# Redesigning a nanobody against a bacterial FKBP

The surface this nanobody covers is a hollow lined with aromatic and aliphatic side chains, bordered by loops and charged residues. It belongs to a bacterial FKBP-type peptidyl-prolyl cis-trans isomerase.

Target sequence: MTTNPSGLQFEDTEVGTGLEAKAGQRVTVHYTGWLFKNGNKGKKFDSSKDRGDPFRFALGGGEVIRGWDEGVQGMKVGGTRMLVIPADMGYGARGAGGVIPPNATLLFEVELLSV

Starting nanobody: QVQLQESGGGLVQAGGSLRLSCAASGGISRLKSMAWFRQAPGKAREFAAGITTGGGDTDYEDSVKGRFTISRDNAKNTMYLQMNSLKPEDTAVYYCAAHRLLLPGLQRYPDAWDYWGKGTQVTVSS

Predicted complex (target, then binder):
């Protein structure tokens, strides 16, 4: 895993051969999200693949948690990246209702489908 | 803070139509996710339709797909739900919900949403 100065950790499990994702682009991804505890996958809280419905957002635009806005940049289309997102780049001390507890570290597997 | 106010509910015969409105007093442009949830008597509050302002995408629960259309009007700071071909099982209190971020993986969970209206009753008679 590579650790950025922000504390975001990432590792490409597959490096894509297509266009590179850059801030300002609208990107399309599949993802799976888990709570991350003691270096291990915890509870899965969602997957876009289970719905068959890819997710789109403006990269770097503040539409998603900071871990995604930073972590998806530099991926290439066709690639898959694991993101370990510290709480301050995710849902923080507040969490997200009963789904994401306070101060949770998140693990995402993100597949870049298009830019 | 953002305040949400629903309107447009009422009594309608099966096969009829209603249009719900959700006015956002703090402005709608800072709200990246908005949705309609509904709660039938004795049941949990459930997702019906969602819309994103940053992604331009809509999402629908399967039971309303093709019959309900969610939309928004930035100039009026209002989200709408057009409900066509209404059925008695659509009877519920309909709630407007909003969030400042997109909610990947979380949009169908009521507890993930920050802002809620008080709800508007929709009753569909057979």
């Amino acid at each position: 895993m590579t650790t950025n100065p922000s504390g975001l950790q990432f590792e490409d499990t597959e490096v894509g051969t297509g266009l590179e994702a850059k801030a300002g682009q609208r990107v399309t991804v599949h993802y799976t999200g888990w709570l991350f505890k003691n270096g291990n996958k915890g509870k899965k809280f969602d997957s876009s693949k289970d719905r068959g419905d890819p997710f789109r957002f403006a990269l770097g635009g503040g539409e998603v948690i900071r871990g995604w806005d930073e972590g998806v940049q530099g991926m290439k289309v066709g690639g898959t990246r694991m993101l370990v997102i510290p709480a301050d780049m995710g849902y923080g001390a507040r969490g997200a209702g009963g789904v994401i507890p306070p101060n949770a570290t998140l693990l995402f597997e993100v597949e870049l489908l298009s830019v | 803070q953002v305040q949400l106010q629903e309107s447009g509910g009422g009594l309608v015969q099966a096969g009829g139509s209603l249009r719900l409105s959700c006015a956002a007093s703090g402005g709608i442009s800072r709200l990246k996710s908005m949705a309609w949830f509904r709660q039938a008597p004795g049941k949990a509050r459930e997702f019906a339709a969602g819309i994103t302002t940053g992604g331009g995408d809509t999402d629908y629960e399967d039971s309303v797909k093709g019959r309900f259309t969610i939309s928004r009007d930035n100039a009026k700071n209002t989200m709408y739900l057009q409900m066509n071909s209404l059925k008695p099982e659509d009877t519920a209190v309909y709630y407007c919900a909003a969030h400042r971020l997109l909610l990947p993986g979380l949009q169908r969970y009521p507890d993930a949403w920050d802002y809620w209206g008080k709800g508007t009753q929709v009753t569909v008679s057979s």

The binder's CDR3 loop lays Leu102, Pro104 and Leu106 into the hollow. At the rim, its Asp57 and Asp114 form salt bridges with target Arg56 and Arg94, respectively. Numbering runs sequentially along each chain and follows no antibody scheme.

All structures and binding changes here are computed predictions, and none has been checked by experiment. Each variant is built on and compared with the working design, the best one so far.

## L106Y

Binder Leu106 in CDR3 rests against target Tyr91, Val99 and Ile100. With tyrosine in its place, predicted binding is weaker. The variant has no reliable modelled pose, so its contacts are unknown, but a rigid ring with a polar tip may fit poorly among these hydrophobic neighbors.

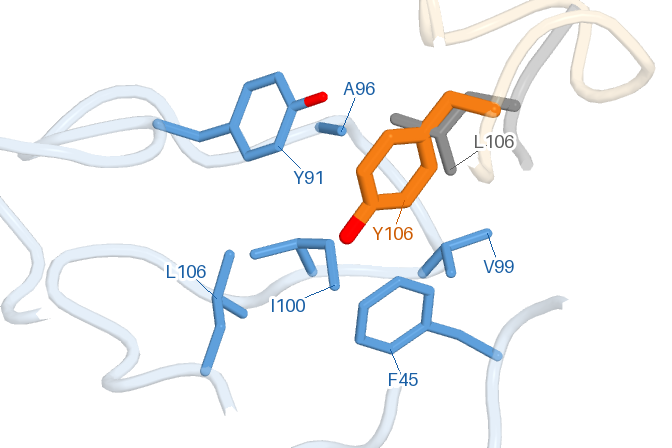
L106Y near target Tyr91, Val99 and Ile100, with the old side chain gray, the new one orange and target residues blue. Here and below, any dashes link polar atoms that lie close in one sampled model; the text goes by what most predictions agree on, which may be fewer bonds.

## L101A

Leu101, also in CDR3, only grazes the target loop from Gly62 to Ile65. Trimming it to alanine weakens predicted binding and leaves the binder's placement uncertain. Such light contact hardly explains the loss, though the side chain might help hold CDR3 in shape.

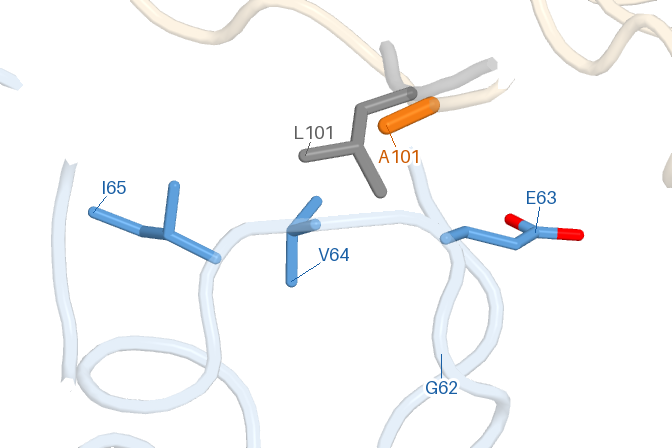
L101A beside the target loop from Gly62 to Ile65.

## G54Y

In CDR2, Gly54 sits just within reach of target Arg26 and Glu63. Tyrosine here leaves predicted binding about the same. The ring makes no lasting contact with the target, so its bulk seems to be accommodated without being used.

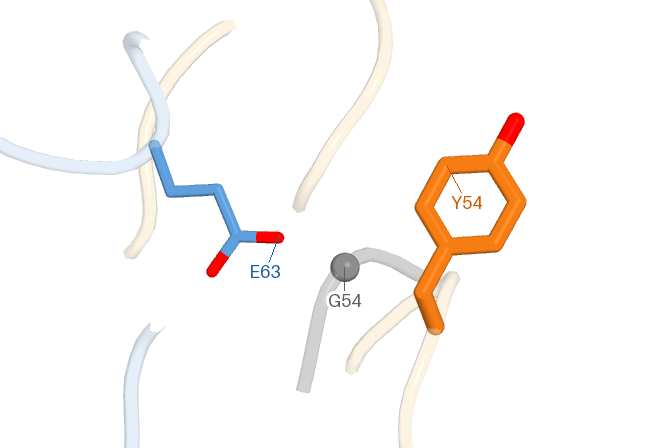
G54Y with target Glu63.

## L102I/L106I

Binder Leu102 nestles against target Phe55, Phe57, Glu63 and Val64, and its backbone hydrogen-bonds to that of Glu63. Leu106 lies against Tyr91, Val99 and Ile100. When both become isoleucine, predicted binding weakens and no dependable pose emerges. Isoleucine branches closer to the backbone, which could disturb the fit at either site.

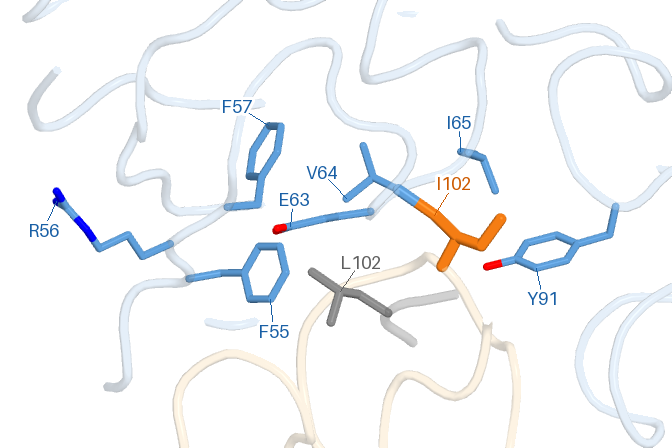
The L102I change of this pair, near target Phe55, Phe57, Glu63 and Val64.

## L102S

Here serine replaces Leu102, the residue that covers target Phe55 and Phe57. Predicted binding is weaker, with no clear position for the binder. A small polar side chain probably leaves those rings without the hydrophobic partner they had.

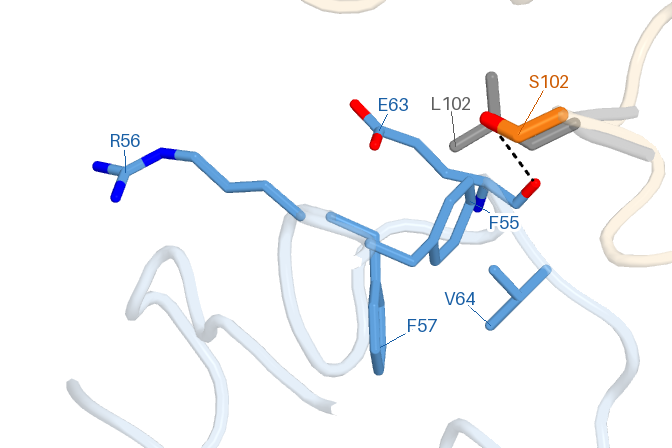
L102S facing target Phe55, Phe57 and Val64.

## L102S/A112E

The same replacement of Leu102 is paired with glutamate at CDR3's Ala112, which skims target Ala96. Again predicted binding falls and the pose is unresolved. L102S is already unfavorable alone, so this says little about the glutamate, except that it does not rescue the variant.

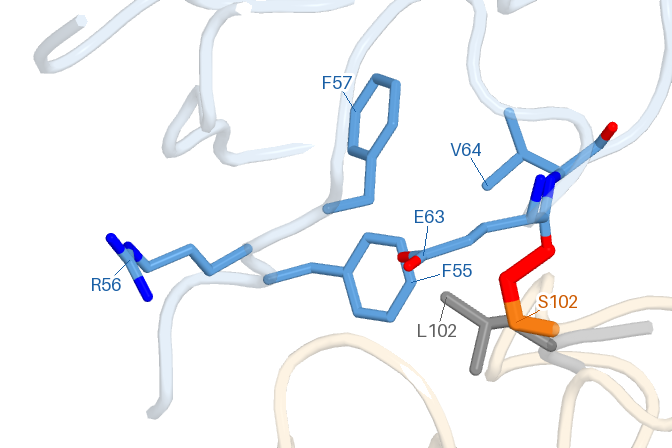
The L102S change of this pair, with target Phe55, Phe57 and Glu63.

## G105N

Gly105 sits between the binder's Pro104 and Leu106, using its backbone to hydrogen-bond with target Tyr31 and Asp46. Asparagine gives weaker predicted binding and no trustworthy complex. There may be little room for a side chain, or the loop may need a backbone geometry that comes most easily to glycine.

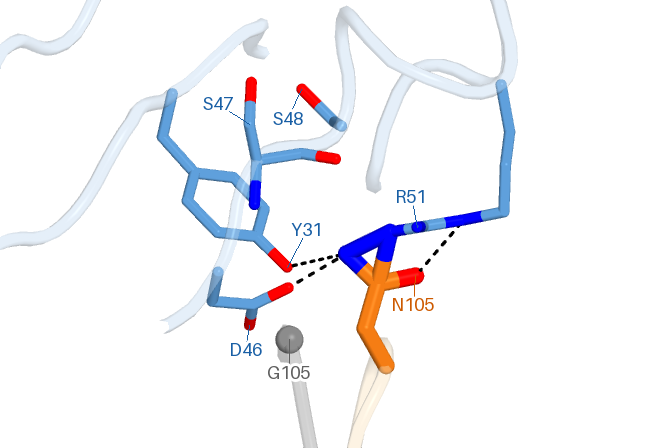
G105N near target Tyr31, Asp46 and Arg51.

## L101F/L102V

Phenylalanine replaces Leu101, which brushes target Gly62 to Ile65, while valine replaces Leu102 against Phe55 and Phe57. The pair is predicted to bind more weakly and cannot be placed with confidence. The ring could crowd the target loop, or valine could be too short to fill leucine's space. The two effects cannot be separated.

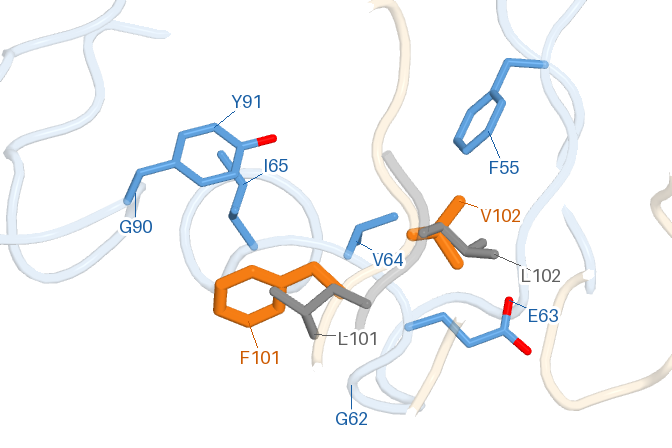
L101F/L102V among target Phe55, Glu63, Val64 and Tyr91.

## G54S

Gly54, at the fringe of target Arg26 and Glu63, now becomes serine. Predicted binding is stronger. Ser54 hydrogen-bonds to Glu63, and elsewhere binder Leu106 gains contact with target Phe45. A short side chain seems to put its hydroxyl within reach of the charged rim, which tyrosine's longer one did not. G54S enters the working design.

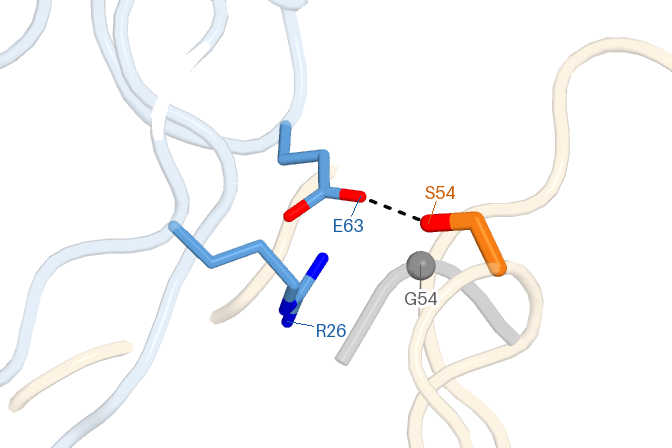
G54S with target Arg26 and Glu63.

## G105N/Y109N

In the updated design, the backbone of Gly105 hydrogen-bonds to target Tyr31. Further along CDR3, Tyr109 leans on target Val99 and hydrogen-bonds to the Phe45 backbone. Turning both into asparagine makes predicted binding much weaker, with no credible pose. Losing tyrosine's reach and ring plausibly compounds the cost of G105N, but Y109N is not tested alone.

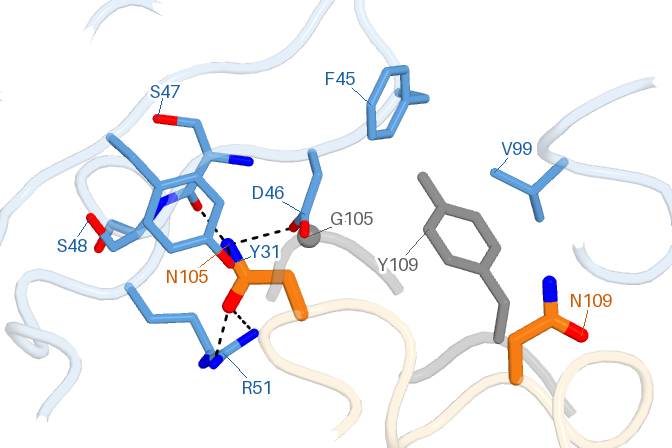
G105N/Y109N near target Tyr31, Phe45, Asp46 and Val99.

## L102I

Isoleucine is now the only change, replacing Leu102 against target Phe55, Phe57, Glu63 and Val64. Predicted binding is essentially unchanged, and the working design keeps leucine.

Ile102 retains Phe55 and Glu63, including the backbone hydrogen bond, but loses Phe57 and Val64. Binder Pro104 also slips off target Tyr31. A hydrophobic residue of this size appears sufficient. That casts suspicion on L106I in the earlier pair, although that variant also lacked Ser54.

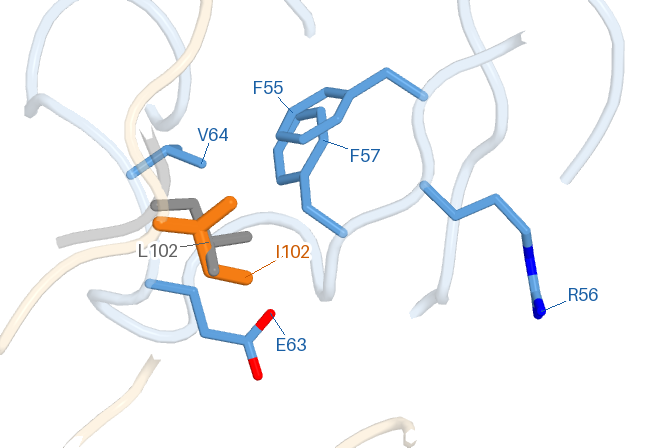
L102I with target Phe55, Phe57, Glu63 and Val64.

## L102P/D111P

Proline replaces two CDR3 residues with backbone hydrogen bonds to the target's backbone: Leu102, bonded to Glu63, and Asp111, bonded to and resting on Gly97. Predicted binding drops sharply, and the model finds no convincing pose. Proline has no amide hydrogen to donate and restricts the backbone, so either change could break a bond or distort the loop.

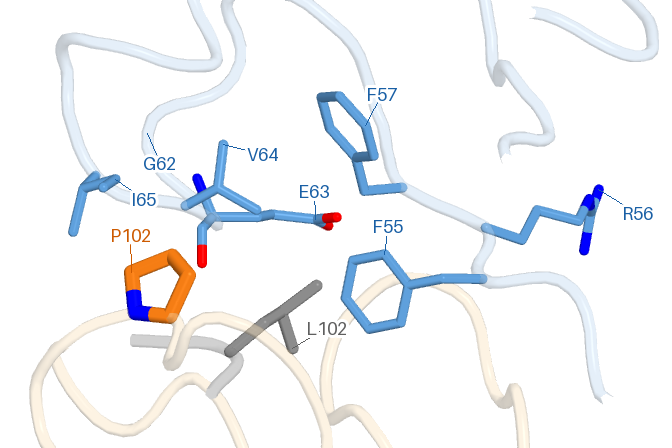
L102P laid onto the earlier design's pose, near target Phe55, Phe57 and Glu63.

## G55Q

CDR2's Gly55 makes only glancing contact with target Arg26. Glutamine brings no appreciable change in predicted binding, and is not carried forward. It does settle against Arg26, but contact between two flexible side chains at the rim may be worth little.

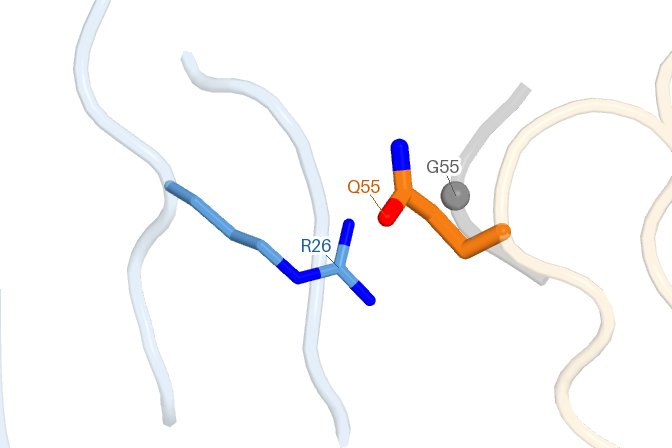
G55Q beside target Arg26.

## D59H/Q107K

Asp59 in CDR2 lies close to target Asp53, another negative charge, and Gln107 in CDR3 lightly touches target Tyr31 and Arg51. With histidine and lysine in their respective places, predicted binding strengthens, and both join the working design.

His59 hydrogen-bonds to Asp53, trading a likely repulsion for an attraction. Lys107, however, brings a positive charge near Arg51. The histidine offers the simpler explanation, but neither change is isolated, so the gain belongs to the pair.

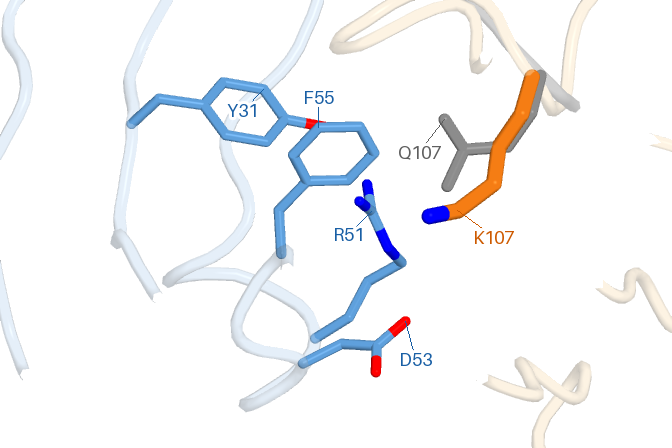
The Q107K change of this pair, near target Tyr31, Arg51, Asp53 and Phe55.

## L101I

By now binder Leu101 lies against target Glu63 and Val64. Switching to isoleucine yields stronger predicted binding, and the change is kept. Ile101 contacts Glu63 and Tyr91, while the backbone of binder Pro104 gains a hydrogen bond to Tyr91. Isoleucine preserves the bulk that alanine removed, and its different branching may seat CDR3 more favorably.

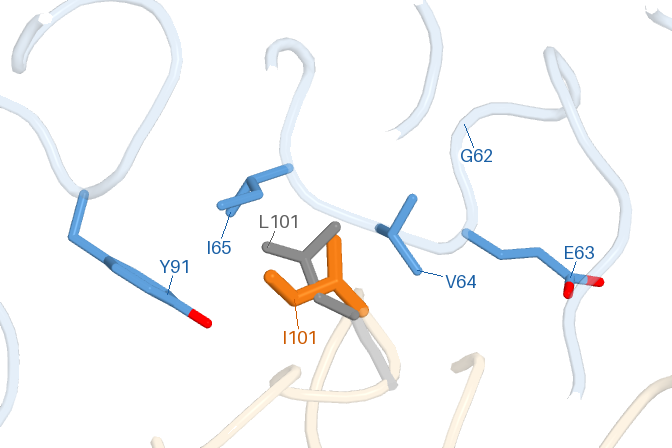
L101I near target Glu63, Val64 and Tyr91.

## D111S

Binder Asp111 rests on Gly97, in a target loop at the hollow's edge. Serine here makes predicted binding much stronger and becomes part of the working design.

Ser111 keeps that contact and hydrogen-bonds to the Gly97 backbone. A small neutral hydroxyl probably suits this uncharged stretch better than a carboxylate, which is costly to strip of water. Other contacts shift too: binder Ile101 gains Val64 and Pro104 gains Ile65, while Gly105 loses its bond to Tyr31 and Leu106 leaves Val99. The improvement may therefore extend beyond one hydrogen bond.

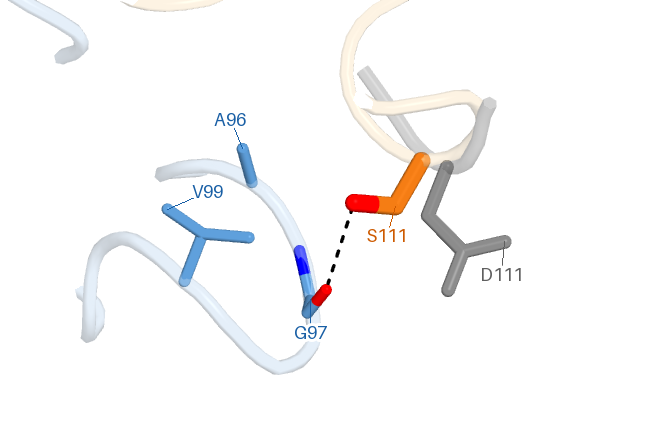
D111S beside target Ala96, Gly97 and Val99.

## The design with G54S/D59H/L101I/Q107K/D111S

The best design overall carries these five changes. Its predicted binding is much stronger than the starting nanobody's, and its interface is modelled with confidence.

Final sequence: QVQLQESGGGLVQAGGSLRLSCAASGGISRLKSMAWFRQAPGKAREFAAGITTSGGDTHYEDSVKGRFTISRDNAKNTMYLQMNSLKPEDTAVYYCAAHRILLPGLKRYPSAWDYWGKGTQVTVSS

In this model, binder Ser54 hydrogen-bonds to target Arg26 instead of Glu63, and Asp57 forms salt bridges with both Arg26 and Arg56. Lys107 pairs with target Asp53, although it and binder Arg108 remain near the like charge of Arg51.

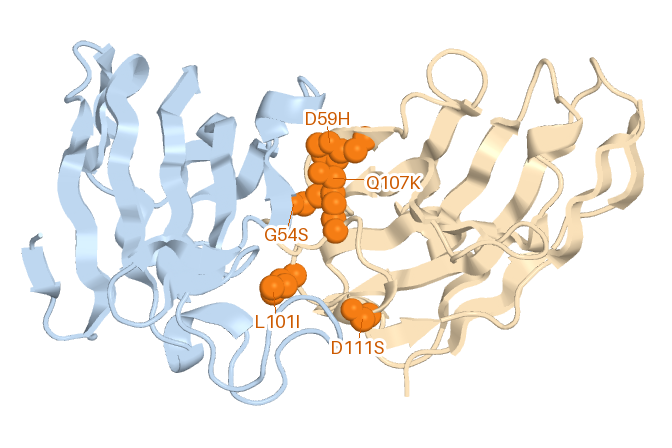
The final complex, with the target pale blue, the binder pale orange and side chains that differ from the start as orange spheres.

## What this target wants

The predictions favor a hydrophobic CDR3 that fits the hollow closely. That means isoleucine at binder position 101 against target Glu63 and Val64, and leucine or isoleucine at 102, covering Phe55 with its backbone bonded to Glu63. Pro104, never varied, sits against Trp68 and its neighbors. Glycine is preferred at 105, and leucine at 106 against Phe45, Tyr91 and Ile100. Tyr109 adds contact with Phe45 and Val99.

Around the rim, they favor well-placed polar groups: serine at 54 near Arg26 and Glu63, serine at 111 against the Gly97 backbone, and His59 together with Lys107 near Asp53. Binder Asp57 and Asp114 keep their salt bridges to target arginines.

They disfavor alanine at 101, serine at 102, asparagine at 105, tyrosine at 106, aspartate at 111, and the pair of prolines at 102 and 111. Extra bulk from tyrosine at 54 or glutamine at 55 is tolerated but brings no predicted gain.